User: How can a nanobody grip a surface that mixes greasy side chains with charged ones, when burying a charge means stripping away its water? The target is a TIGR03067 domain-containing protein from Rhodanobacter.

Target sequence: MPHTHDTFAADASARDLAALQGTWEQVDFEENGVANPPDIHGAPGAITVIRGQHFEVRTIEGGLLLEGSFEIDASATPKAITWTDSMGSDAGKPLPAIYTLDGDRFVFIASDEGMPRPQVFRTTQGQTMRSFVRK

Starting nanobody: QVQLQESGGGLVQAGGSLRLSCAASGRTDSIRLMAWFRQTPGKEREFVAAILVRDGDTLYADSVKGRLTISRGNAKNTVSLQMNVLKPDDTAVYYCAAIVVRRAGVQTYWGQGTQVTVSS

Co-folded model of the target and the binder:
């Protein structure tokens, strides 16, 4: 099978990986085609910390809520990210997703293991979209 | 995908007790923790207590330590808030919350709330 990887694809993914490093706050959530309704309480003060290809979601007090790993392919159209939670109901399951990363904004939409990778940034049944801003 | 139903609110005199209950239904296998918040008119919701559903570890707001106790209920996906030595300042709508973790993130689901009124 022909191998289409080249230095441009690796460079794009390396740039996006570097840009993903740091601390992110979730500011929006959409699931199964339904946008998160207005809520004066928001999320419970959780933050996402990305270090290498590892992520942790923590309360602002530092309590661990979720962790896992990810892989990206910034040469894909749309750009692809695959999440693997290390705990919880999705533990060990690669979740196909797509993402945008633009300055201090990061958005991804994910499907379940074994389902087609999303193609647009609008959820249908079985999909979750999360939007983040850099902290 | 998670629905929460609170019960047990009501009117009680200062110094009295109430027990609140919250039952979760729907996609409950992804719940990391359940919590109680409370709200008075014109203020933001205030954290009261939380419990990690798998291991039972608890966390309390300083204002309620020693008087309010969160515990897992007898039924699966149920939590209780035992409220003792109630003060008029405890008057509020009490909300149950479930913090769900999955798909590289978290989200909070809320119940409709139950009124607790503490008279002097």
């Amino acid at each position: 099978m022909p191998h289409t990887h080249d230095t441009f694809a690796a460079d794009a993914s390396a740039r996006d990986l570097a840009a993903l490093q740091g601390t992110w706050e979730q500011v929006d959530f959409e699931e199964n085609g339904v946008a998160n309704p207005p809520d004066i309480h928001g999320a419970p003060g959780a933050i996402t910390v990305i270090r290498g290809q590892h992520f942790e979601v923590r309360t602002i007090e530092g309590g661990l809520l979720l962790e896992g790993s990810f892989e990206i392919d910034a040469s894909a159209t749309p750009k692809a990210i695959t999440w693997t939670d290390s705990m919880g109901s999705d533990a060990g399951k690669p979740l196909p997703a797509i993402y945008t990363l633009d300055g201090d904004r990061f958005v991804f939409i994910a499907s379940d293991e074994g389902m087609p990778r999303p193609q647009v940034f609008r959820t249908t049944q079985g999909q979750t979209m999360r939007s983040f801003v850099r902290k | 995908q998670v629905q929460l139903q609170e019960s047990g609110g009501g009117l009680v005199q200062a110094g009295g007790s109430l027990r609140l209950s919250c039952a979760a239904s729907g996609r409950t296998d992804s719940i990391r923790l359940m919590a109680w918040f409370r709200q008075t008119p014109g203020k933001e919701r205030e954290f009261v207590a939380a419990i990690l559903v798998r291991d039972g570890d608890t966390l309390y707001a300083d204002s309620v330590k020693g008087r309010l106790t969160i515990s897992r209920g007898n039924a699966k996906n149920t939590v209780s808030l035992q409220m003792n030595v109630l003060k008029p300042d405890d008057t509020a709508v009490y909300y149950c919350a479930a913090i769900v973790v999955r798909r590289a993130g978290v989200q909070t689901y809320w119940g409709q709330g139950t009124q607790v009124t503490v008279s002097s």

Advisor: It has to pair the charges it buries and fit the nonpolar surfaces. All structures and binding outcomes here are computed, not measured. Numbering is sequential along each chain, not an antibody scheme, and substitutions are always the binder's.

User: Would you expect Asp29Ser with Val106Leu to loosen the hold on the target?

Advisor: Yes, the predicted hold loosens. In CDR3, Leu106 keeps valine's contacts with target Val57 and Leu65 and adds Ala43, but loses a backbone hydrogen bond to target Gln26. Ser29 in CDR1 gives up only a glancing contact. Neither can be blamed separately.

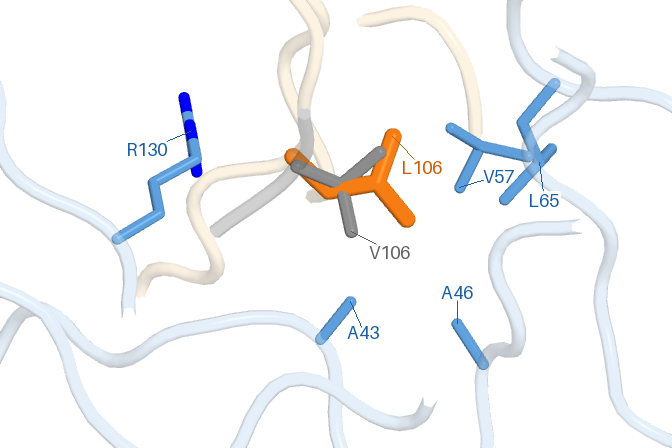
Val106Leu near target Ala43, Val57 and Leu65, with the old side chain gray, the new orange and target residues blue. The close-ups each come from a single predicted structure, whose polar contacts are dashed; the text counts only contacts that most of the models share.

User: Are Val101Thr, Arg102Gln and Gln107Asp bad news for binding?

Advisor: Yes, the prediction is worse. Thr101 loses target Leu65, and Gln102 trades a salt bridge with target Asp112 for a hydrogen bond to Glu31. Asp107 pairs with target Arg130 but sits near Glu31, where repulsion may offset that gain.

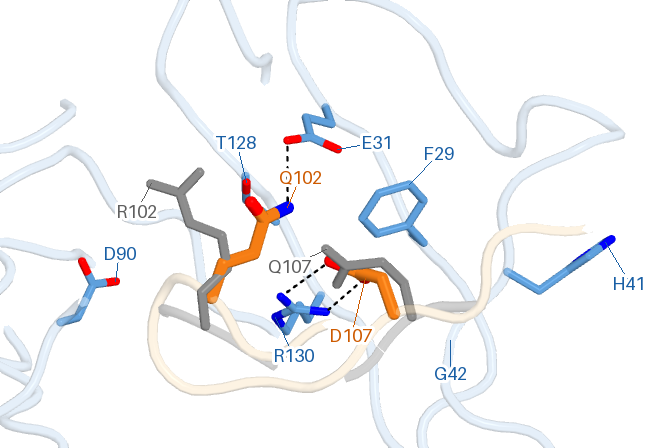
Gln107Asp and Arg102Gln near target Phe29, Glu31 and Arg130.

User: Do Arg32Asn and Val101Phe leave the target bound more firmly?

Advisor: No, less firmly in the model. Asn32 loses arginine's hydrogen bond to the backbone of target Leu64, and binder Ser30 loses its bond to target Ser89. Phe101 meets the same target leucines as valine, with no new partner to compensate.

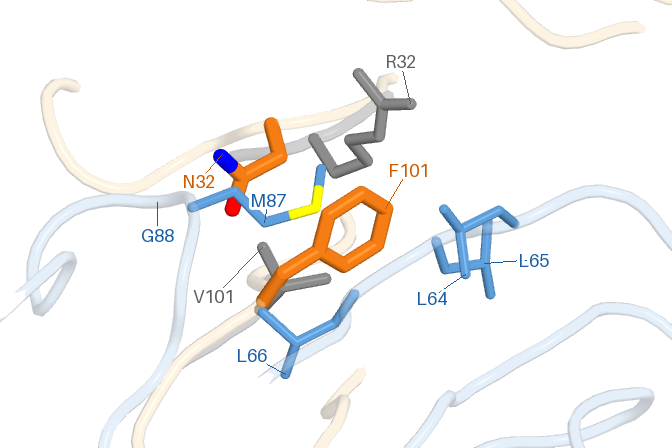
Val101Phe and Arg32Asn near target Leu64, Leu65 and Leu66.

User: Would Val101Leu, Val106Tyr and Tyr109Asp hurt how the binder sticks?

Advisor: Yes, they are predicted to hurt. Leu101 adds target Val57 and Asp109 bonds to target Asn36, but Tyr106 leaves target Val57 and Leu65 for Gln26 and Ala46. Its ring may suit that nonpolar patch poorly.

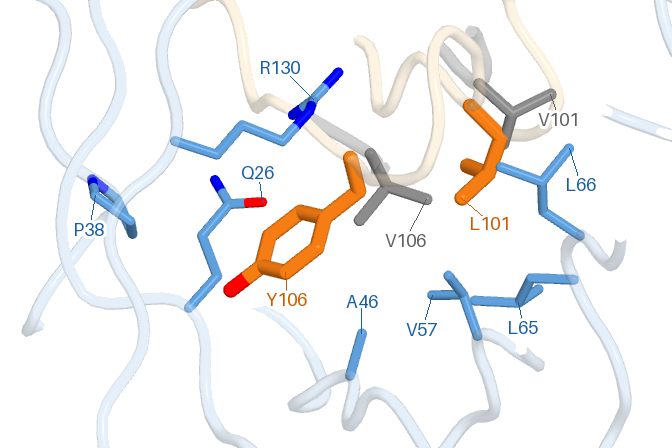
Val106Tyr and Val101Leu near target Gln26, Ala46, Val57 and Leu65.

User: Should the mutant with Asp29Ser, Val101Pro and Arg102Tyr keep, gain or lose binding?

Advisor: It is predicted to gain, and becomes the running best. Tyr102 gives up the salt bridge to target Asp112 but both lies against and hydrogen-bonds to Glu31. Pro101 rests on target Leu66 and Gly88 and may stiffen CDR3. Ser29 has no steady partner.

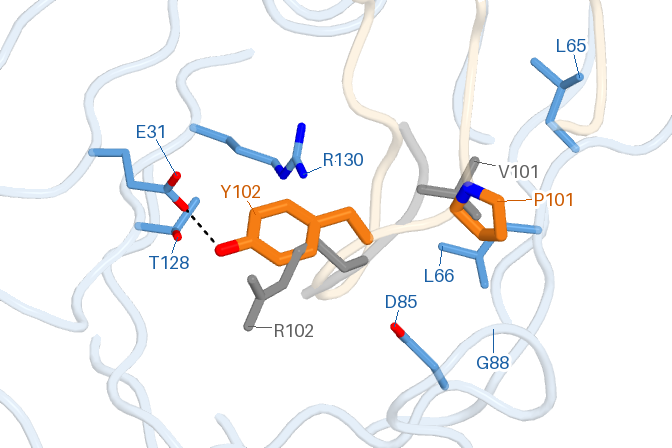
Arg102Tyr and Val101Pro near target Glu31, Leu66 and Gly88.

User: How do Pro101Phe, Gln107Asn and Tyr109Phe affect the thermodynamic favourability of binding?

Advisor: It drops sharply in the prediction. Phe101 adds target Met87, Asn107 bonds to target Arg130, and Phe109 reaches target Ile40, while the binder's CDR2 loses contacts with target Gly63 and Thr59. These changes do not readily explain so large a drop.

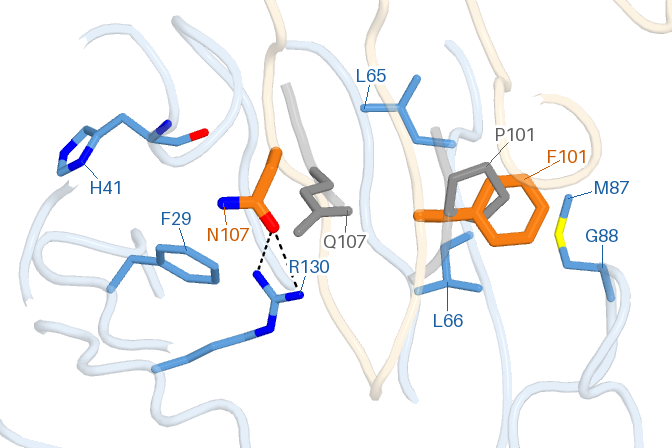
Gln107Asn and Pro101Phe near target Phe29, Met87 and Arg130.

User: Would Tyr102Leu, Ala104Val and Thr108Ile loosen the hold?

Advisor: Yes, greatly, as modelled. Leu102 has no hydroxyl and loses target Glu31. Val104 keeps alanine's contacts with target Phe55, Trp83 and Phe108, though its branch may crowd them. Ile108 gains target Ala43 and Pro44.

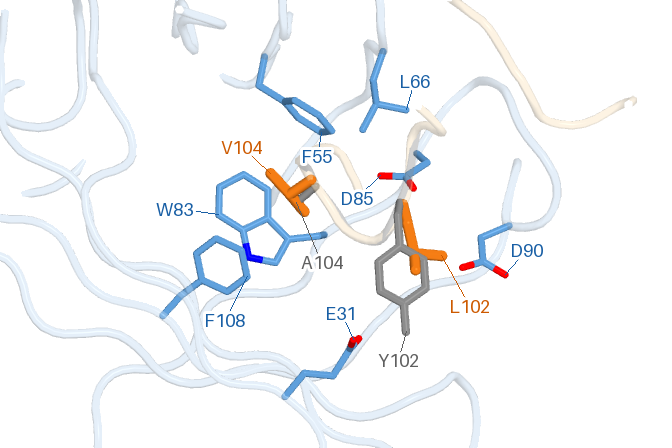
Ala104Val and Tyr102Leu near target Glu31, Phe55, Trp83 and Phe108.

User: Are Leu59Lys and Gly105Arg bad news?

Advisor: Yes, very bad by prediction. Lys59 in CDR2 loses target Thr59. Where glycine made little contact, Arg105 pushes among target Trp83, Phe108 and Phe132. Binder Arg103 loses hydrogen bonds to target Asp85, Gly126 and Arg130, suggesting that the added bulk displaces the loop.

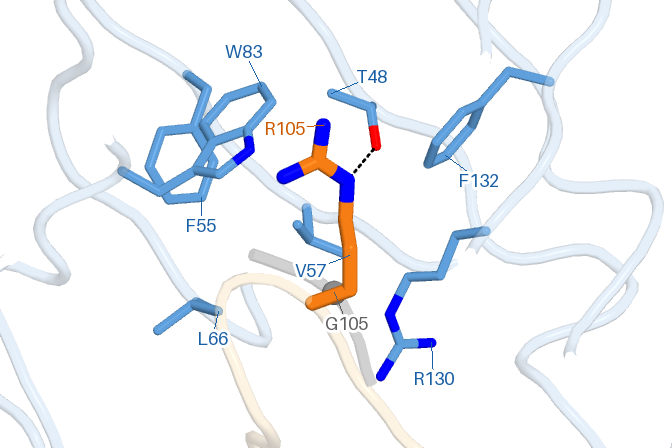
Gly105Arg near target Thr48, Trp83 and Phe132.

User: With Val100Thr and Val106Leu, is the target held more firmly than by the running best?

Advisor: Yes, the model has it firmer, so both carry forward. Leu106 adds target Ala43 while keeping Val57 and Leu65, and position 100 has no steady contact either way. Val106Leu also appeared in a losing mutant, so its value may depend on the accompanying changes.

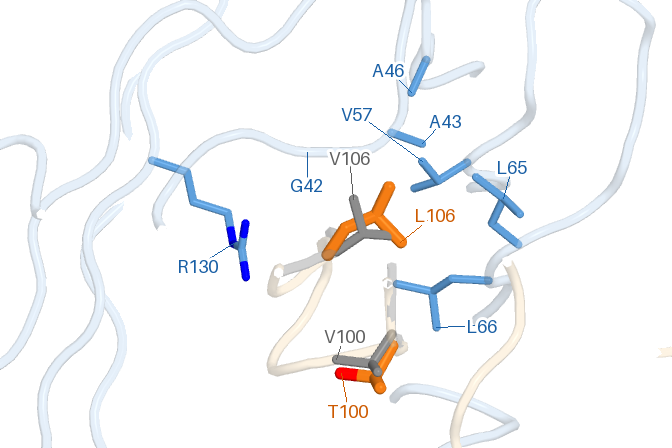
Val106Leu and Val100Thr near target Ala43, Val57 and Leu65.

User: Would Arg103Tyr, Ala104Val and Leu106Val hurt binding?

Advisor: Yes, the predicted harm is large. Arg103 forms a salt bridge with target Asp112 and hydrogen bonds to Asp85, Asp90, Gly126, Thr128 and Arg130. Tyrosine keeps hydrogen bonds only to Asp112 and Arg130, and lacks the charge. Val104 adds target Phe55, while Val106 loses target Val57.

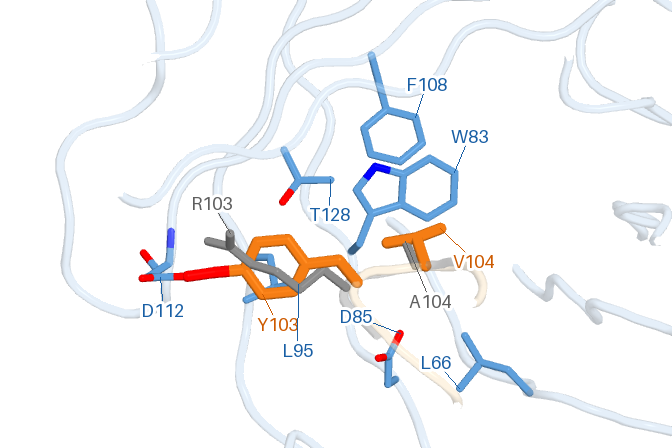
Arg103Tyr and Ala104Val near target Trp83, Asp85 and Asp112.

User: Does the mutant with Tyr102Glu and Gly105Ala keep, gain or lose binding?

Advisor: It is expected to lose heavily, and no reliable bound arrangement emerges. Glutamate could be repelled by target Glu31, tyrosine's partner, and even a methyl could crowd position 105, but both ideas are conjecture.

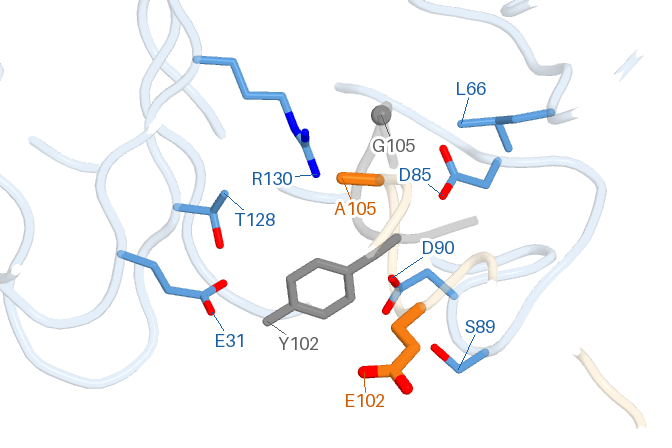
Tyr102Glu and Gly105Ala laid onto the earlier pose, near target Glu31 and Arg130.

User: What do Ala104Leu and Leu106Pro do to the favourability of binding?

Advisor: The computed favourability plunges, and the binder's placement is uncertain. Leucine may overfill alanine's place against target Trp83 and Phe108. Proline lacks an amide hydrogen, which could disrupt the backbone bond from position 106 to target Arg130.

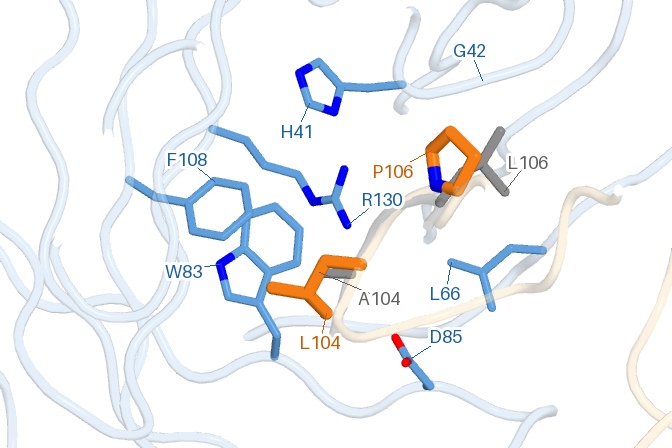
Ala104Leu and Leu106Pro with target Trp83, Phe108 and Arg130.

User: Would you expect Leu52Met, Leu59Lys and Tyr102Asn to loosen the hold?

Advisor: Yes, a looser hold is predicted. Asn102 still hydrogen-bonds to target Glu31 but has no ring to lay against it, so the bond alone may not suffice. Met52 moves from target Gly63 to Gly62 and Leu65, and Lys59 gains a bond to the backbone of target Ile60.

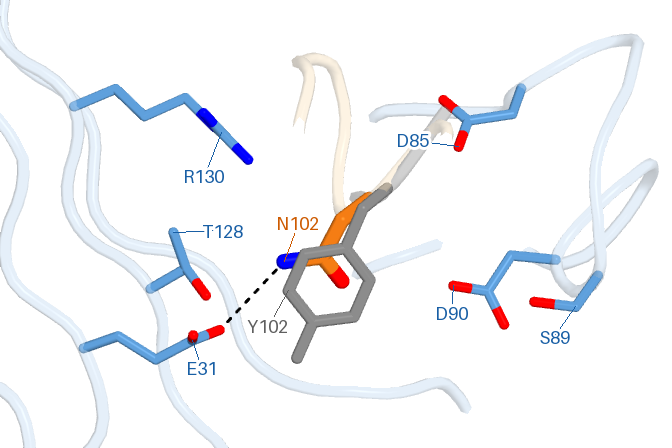
Tyr102Asn near target Glu31 and Arg130.

User: Are Pro101Ser, Ala104Arg and Gly105Met bad news?

Advisor: Yes, predicted binding is far worse, and the binder docks differently. Arg104 leaves the target's aromatic pocket for Asp73 and Ser75, while Ser101 and Met105 merely graze the surface. The original site probably cannot house such long side chains.

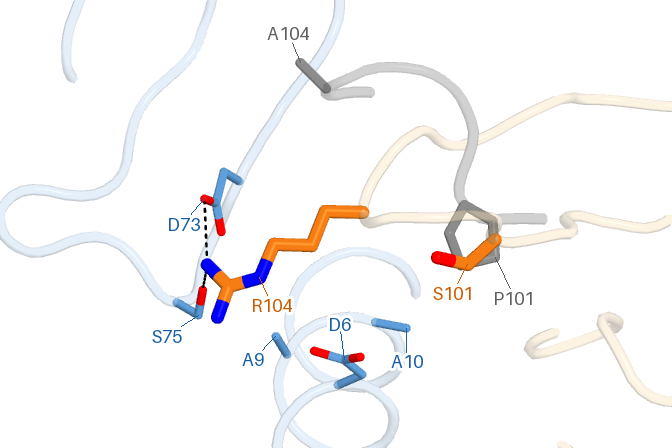
Ala104Arg and Pro101Ser near target Ala10, Asp73 and Ser75, with the old binder laid onto the new pose.

User: Do Arg32Phe, Arg103Ile and Ala104Leu give firmer binding?

Advisor: No, modelled binding is much less firm, and the binder shifts. Ile103 touches target Leu95, Phe108 and Ala110 but loses the salt bridge to Asp112. Leu104 loses its backbone bond to target Asp85, and Phe32 stays on target Leu65. Greasy contacts seem a poor replacement for this polar network.

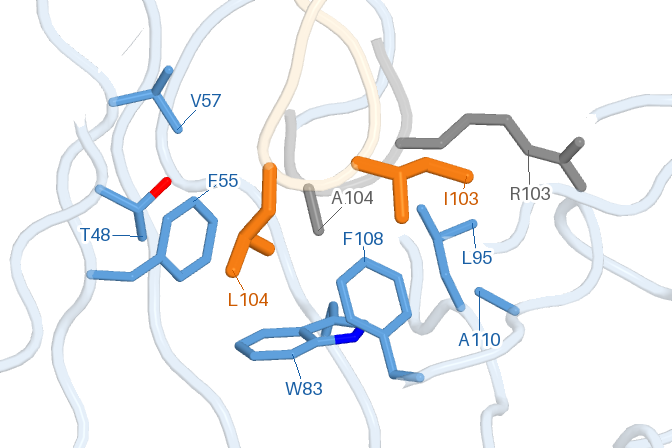
Arg103Ile and Ala104Leu near target Trp83, Leu95 and Phe108.

User: Would Leu33Phe, Arg103Gly and Leu106Ala hurt?

Advisor: Yes, badly, the prediction says, and it offers no trustworthy complex. Glycine removes the charge that pairs with target Asp112, and alanine shortens the side chain covering target Val57 and Leu65. What Phe33 does is unclear.

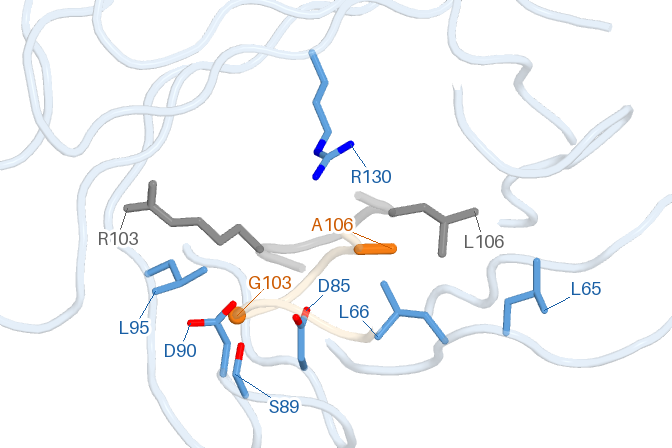
Arg103Gly and Leu106Ala laid onto the earlier pose, near target Leu65, Asp85 and Arg130.

User: Should Ser30Asp, Arg32Gln and Gln107Arg keep, gain or lose binding?

Advisor: They are predicted to gain, and all carry forward. Unlike the unengaged serine, Asp30 touches target Gly88 and hydrogen-bonds to the backbone of Ser89. Gln32 keeps target Leu65 and adds Met87, while position 107 still only brushes target Glu31. The contacts point to CDR1, though no substitution is isolated.

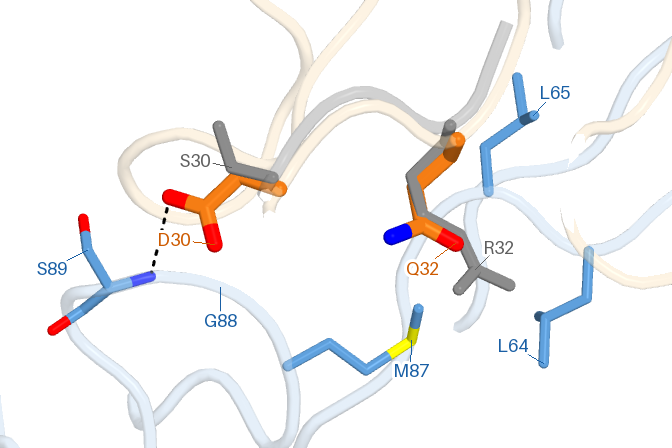
Arg32Gln and Ser30Asp near target Leu65, Met87 and Ser89.

User: Which design is best overall?

Advisor: That last mutant, predicted to bind far better than the start, with a confidently modelled interface. It carries Asp29Ser, Ser30Asp, Arg32Gln, Val100Thr, Val101Pro, Arg102Tyr, Val106Leu and Gln107Arg.

Final sequence: QVQLQESGGGLVQAGGSLRLSCAASGRTSDIQLMAWFRQTPGKEREFVAAILVRDGDTLYADSVKGRLTISRGNAKNTVSLQMNVLKPDDTAVYYCAAITPYRAGLRTYWGQGTQVTVSS

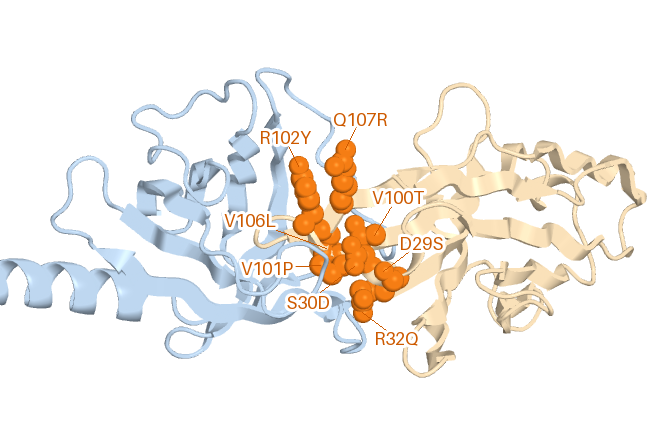
The final complex, with the target pale blue, the binder pale orange and side chains that differ from the start as orange spheres.

User: What does this target want from a binder?

Advisor: The predictions favour an interface carried by CDR3, whose backbone bonds to target Asp85 and Arg130. They favour arginine at binder position 103 to pair with target Glu31 and Asp112, alanine at 104 against target Trp83 and Phe108, and glycine at 105. Around these, the best design places Pro101 on target Leu66, Tyr102 on target Glu31, and aliphatic Leu106 on target Val57 and Leu65. Its polar Asp30 and Gln32 engage the target loop from Met87 to Ser89.

The predictions disfavour removing the charge at 103, enlarging 104 or 105, and putting an acid near target Glu31. Every mutant combines substitutions, so these preferences are inferences, and extra contacts alone do not ensure better predicted binding.